User: What surface does this binder cover on its target, the acyl-coenzyme A thioesterase THEM4 from Bacilli?

Target sequence: MVRKIDKQDFMALAEQAYDTYEHKPENIFLFKFFQFDFDYNEEERTCTITCPINDLMLNPTGIVHGGVFSFIADTAMGHLNFHYKDAPYVTLDMNTTYFKAVSSGNIFATARYSKEGYKISFIECEIKNENDDVLCKTTATFYRYEKKK

Starting binder: NLLGRLVEIQARNIRDTAAALARAVQEMEATGDFSPKKIRAARRLAANLSRQVKRFKRDLRRYIRQQRREARQQ

A model of the two together, with the target as the first chain:
Amino acid sequence: MVRKIDKQDFMALAEQAYDTYEHKPENIFLFKFFQFDFDYNEEERTCTITCPINDLMLNPTGIVHGGVFSFIADTAMGHLNFHYKDAPYVTLDMNTTYFKAVSSGNIFATARYSKEGYKISFIECEIKNENDDVLCKTTATFYRYEKKK
Amino acid sequence: NLLGRLVEIQARNIRDTAAALARAVQEMEATGDFSPKKIRAARRLAANLSRQVKRFKRDLRRYIRQQRREARQQ
Repeated sequence: MVRKIDKQDFMALAEQAYDTYEHKPENIFLFKFFQFDFDYNEEERTCTITCPINDLMLNPTGIVHGGVFSFIADTAMGHLNFHYKDAPYVTLDMNTTYFKAVSSGNIFATARYSKEGYKISFIECEIKNENDDVLCKTTATFYRYEKKK
Repeated sequence: NLLGRLVEIQARNIRDTAAALARAVQEMEATGDFSPKKIRAARRLAANLSRQVKRFKRDLRRYIRQQRREARQQ
């Protein structure tokens, strides 16, 4: 049964997040608060976020809010670029399709390039549950930002 | 004590992940289904469990040190 988060649990997570986040675009309070673990597979050229589902992520019906999935996917794709590219990229579009609800356990979001270009990169992210079932898929287009000389 | 509560949260996460891993292995044995998908899922759970335990050990050490300091002040 998914239980309502305890105030003391909330405070403990918030304190840990506050004590460990940095003032960098790639390391914000929310990543620490949601207990994201980032893993980069150099051979496959991927970025995977793993996190436990907690009660803060749930909508009133007790399933993970679609916006939480979109946030995790966006983060994984952004960190893919941060890790593998030598310049910032900006998101031009994002599309998420939701396949299966989840309310507990762990989720695994893996971002990879579907077509990696210099100016424009197409990135996809699949979010899966512990049974390797696809929960949602996101596709996005990124554009290389370069300051004018 | 918020550090103690954090350690409790981490222990619950470990319990849940370990239970999921145990179920995954039990299902493979019961059905005979050792497909690549099932093996990948089990391996991912094991890797996640390892990360969770490492984090737990680090924060448990911090908690024990805090308890020792508080005991000396009493």

Advisor: The 74-residue minibinder lays helix 1 along the target's N-terminal helix, around D9 to Q16. Its helix 2 crosses strands bearing D37, T50 and F108 and reaches an acidic loop, E130 to D133. Every structure and binding outcome here is a computational prediction, with nothing measured.

User: What does the replacement L2->K do?

Advisor: Binder L2, in helix 1, rests against target M11, A12 and E15. With lysine, predicted affinity is far lower, and the complex cannot be modelled reliably. This patch probably needs nonpolar cover more than a charge partner for E15.

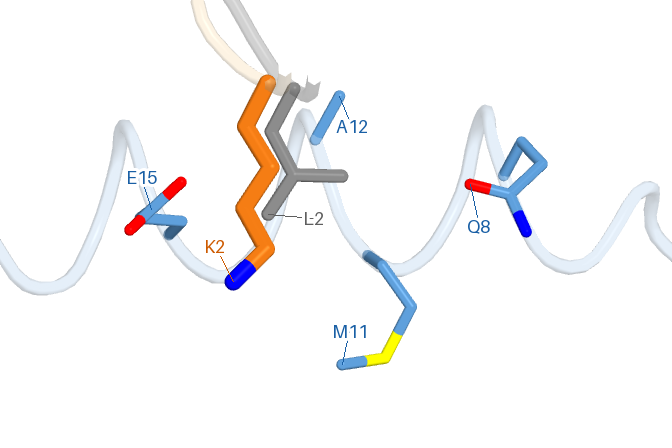
L2->K beside target Q8, M11, A12 and E15, with the old side chain gray, the new one orange and target residues blue. These views use one predicted model apiece and draw its polar contacts as dashes; the text follows the consensus of the predictions, so the two can differ.

User: And R44->K?

Advisor: In helix 2, R44 lies against target F108 and forms a salt bridge with D132. The variant underperforms in silico, and its placement is uncertain. Lysine keeps the charge, so arginine's reach and flat guanidinium group may be what let it serve both partners.

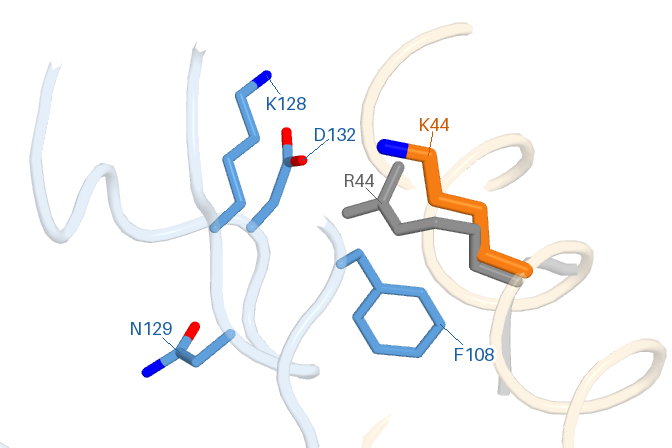
R44->K with target F108, K128, N129 and D132.

User: How about N13->M?

Advisor: N13, in helix 1, hydrogen-bonds to target Q35. Predicted affinity is lower after this step. Methionine touches Q35 and P52, but the hydrogen bond goes, as does binder N48's contact with target F108. The added packing apparently does not cover those losses.

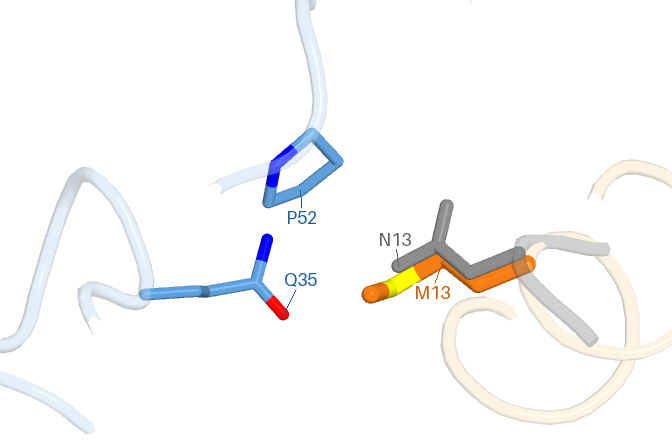
N13->M with target Q35 and P52.

User: What happens with R51->A?

Advisor: R51, in helix 2, leans on target D37 and hydrogen-bonds to T50. Alanine underperforms badly in silico, leaving no dependable model of the complex. A methyl group presumably cannot supply either contact.

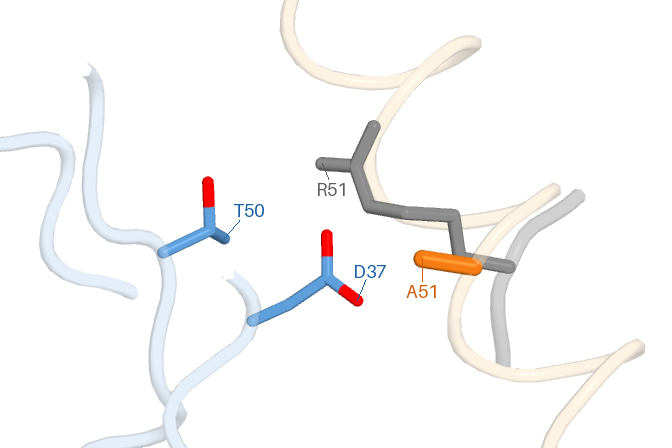
R51->A with target D37 and T50.

User: What about R5->S?

Advisor: From helix 1, R5 forms salt bridges with target D6 and D9 and lies along Q8, D9 and A12. The replacement lowers predicted affinity. Serine touches and hydrogen-bonds to Q8 alone, likely a poor trade for pairing with the aspartates.

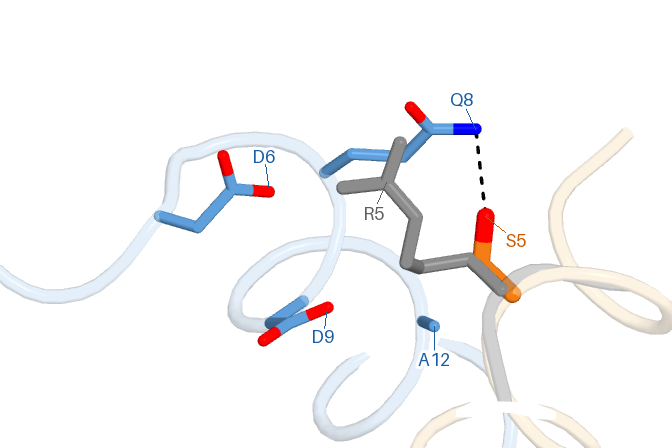
R5->S with target D6, Q8, D9 and A12.

User: And R5->N?

Advisor: This replaces the same arginine that bridges D6 and D9, and it also underperforms in silico. Asparagine only grazes target Q8 and A12. Together, these variants suggest that polarity is insufficient without length and positive charge.

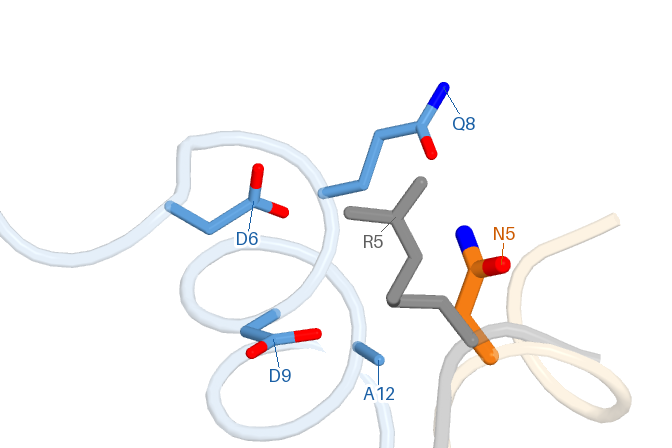
R5->N with target D6, Q8, D9 and A12.

User: How does R51->M fare?

Advisor: The starting arginine again contacts target D37 and T50. Predicted affinity is lower, though the drop is smaller than with alanine, and the binding arrangement remains doubtful. Methionine may retain some packing, but it lacks arginine's charge and hydrogen-bond donors.

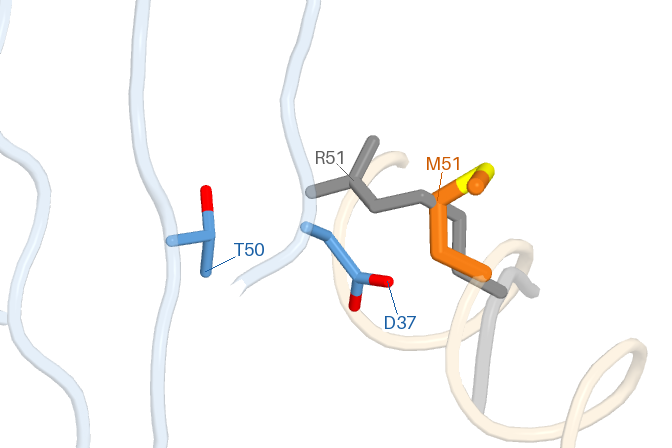
R51->M with target D37 and T50.

User: What comes of R55->L?

Advisor: R55, a turn further along helix 2, makes a salt bridge with target D37. In silico, leucine underperforms by a wide margin, with no trustworthy placement on the target. The likely cost is offering a hydrocarbon to a carboxylate that had a positive partner.

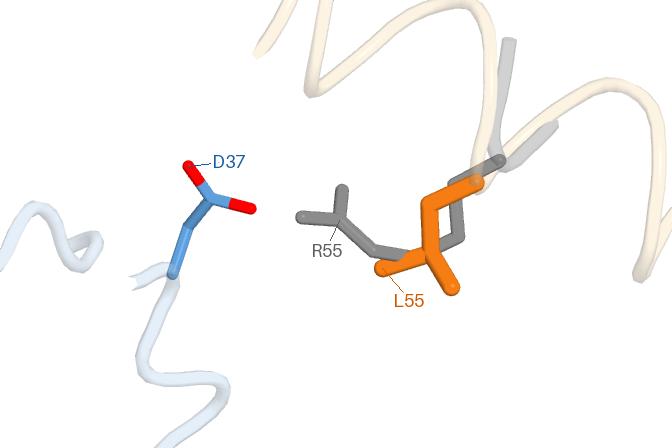
R55->L with target D37.

User: And R44->Y?

Advisor: This exchanges the arginine spanning target F108 and D132 for an aromatic residue. Predicted affinity falls sharply, and how the variant would sit is unclear. A ring might suit F108 but cannot form the salt bridge, which could explain why it fares worse than lysine.

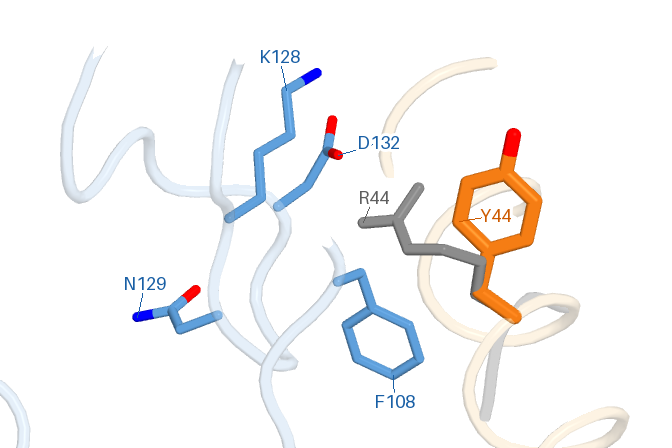
R44->Y, laid onto the earlier design's pose, with target F108, K128, N129 and D132.

User: What does L6->F do?

Advisor: L6, in helix 1, touches target Q16. The variant outperforms the starting design by a wide margin in silico and becomes the current lead. Phenylalanine contacts both L13 and Q16, probably covering more nonpolar surface on the target helix. Elsewhere, binder Q10 gains a hydrogen bond to target Q35, and binder R55 settles against D37.

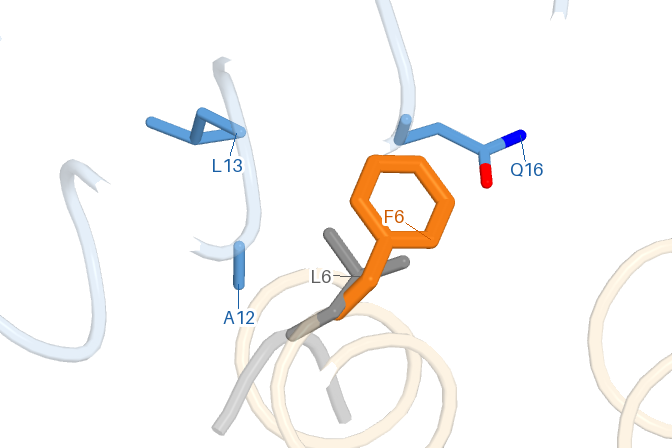
L6->F with target A12, L13 and Q16.

User: What about D59->N?

Advisor: D59, in helix 2, has no persistent contact with the target. Predicted affinity is lower than for the current lead. Asparagine makes no steady contact either, and binder Q10's hydrogen bond to Q35 disappears. The local contacts do not explain this result.

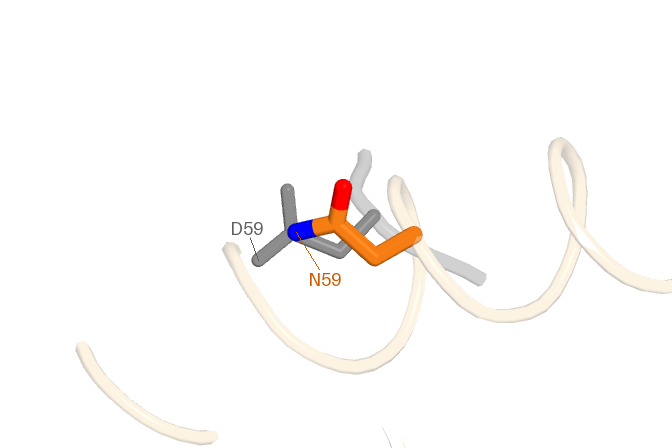
D59->N, with no target residue close enough to be drawn.

User: How does K37->Y compare?

Advisor: Binder K37, early in helix 2, sits against target D132 and D133, forming a salt bridge with the latter. This step underperforms heavily in silico. Tyrosine touches D132 and hydrogen-bonds to the N131 backbone, but the salt bridge is gone, as are the hydrogen bonds from binder Q10 to Q35 and binder R51 to T50. Binder R44 no longer sits near the like-charged target K128, yet that relief seems too small to compensate.

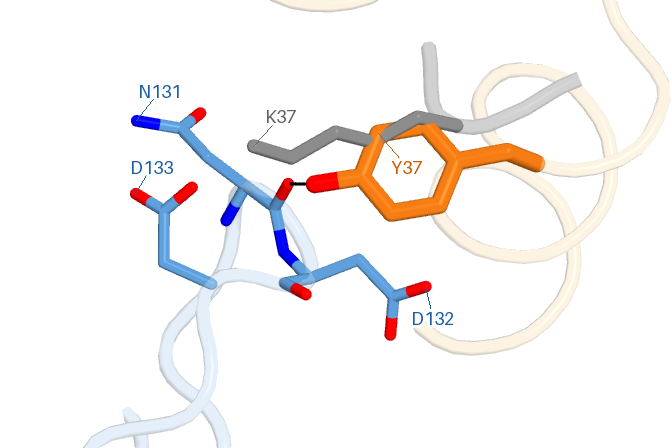
K37->Y with target N131, D132 and D133.

User: And K37->W?

Advisor: The same lysine, paired with target D133, gives way to a larger ring. Predicted affinity is again much lower. Tryptophan only brushes D132, and binder Q10 loses its bond to Q35. Both results suggest that this acidic loop prefers a flexible positive side chain to aromatic bulk.

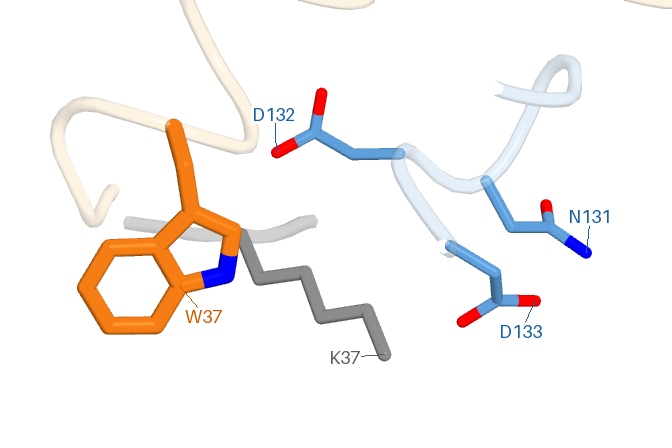
K37->W with target N131, D132 and D133.

User: What happens with A20->E?

Advisor: A20, in helix 1, makes only faint contact with target E130. Glutamate brings a large drop in predicted affinity. It puts a negative charge beside E130, and repulsion plausibly disturbs the surrounding interface: binder T17 loses its hydrogen bond to N106, and binder K37 its packing against D133.

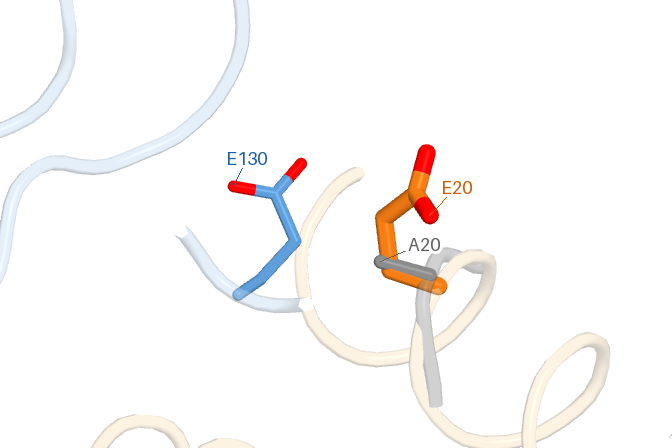
A20->E with target E130.

User: What about R55->K?

Advisor: In the current lead, R55 both rests against target D37 and forms a salt bridge with it. Predicted affinity is essentially unchanged, and the lead keeps its arginine. Lysine preserves the salt bridge without the packing. Set beside the leucine result, this points to charge as the main requirement.

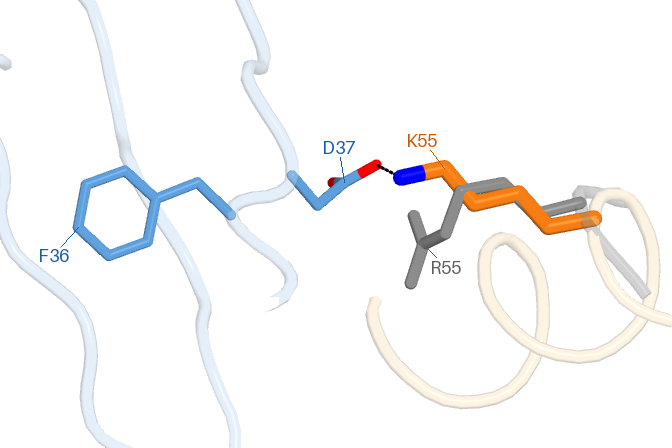
R55->K with target F36 and D37.

User: And N48->Y?

Advisor: N48, in the middle of helix 2, touches target F108 in the current lead. Tyrosine outperforms it in silico and is carried forward. The ring contacts target D37, T50 and N106 instead, while binder R51 trades its hydrogen bond to T50 for packing against D37. Broader coverage of the strands is the likely benefit.

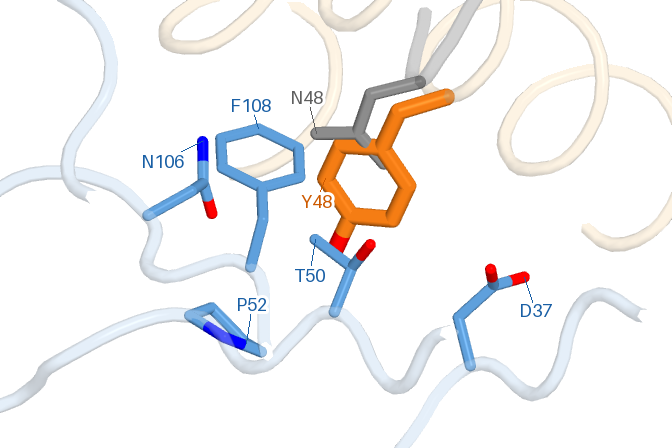
N48->Y with target D37, T50, P52, N106 and F108.

User: Which design comes out best overall?

Advisor: The one combining L6->F and N48->Y. Its predicted affinity is far higher than the starting design's, and its interface is modelled with confidence.

Final binder: NLLGRFVEIQARNIRDTAAALARAVQEMEATGDFSPKKIRAARRLAAYLSRQVKRFKRDLRRYIRQQRREARQQ

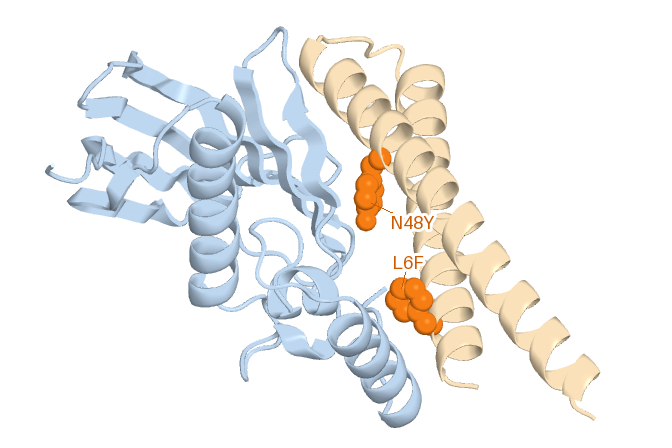
The whole final complex, with the target pale blue, the binder pale orange and the side chains that differ from the start as orange spheres.

User: What does this target want from a binder?

Advisor: The predictions favor positive side chains facing its acidic patches, with well-placed packing between them. On helix 1, that means nonpolar L2 against target M11 and A12, aromatic F6 against L13 and Q16, and long, positive R5 reaching D6 and D9. Polar binder residues add hydrogen bonds: Q10 and N13 to target Q35, and T17 to N106.

On helix 2, they favor K37 opposite target D133, arginine at 44 spanning F108 and D132, and tyrosine at 48 over the strands. Binder R51 forms salt bridges with target D37 and D39 in the final model, and either arginine or lysine serves at 55 beside D37.

They disfavor neutral replacements at those positive positions, even large aromatic ones, as well as lysine at 2 or 44, methionine at 13 and a negative charge at 20 near target E130. They also favor keeping binder D59, although it makes no steady contact with the target.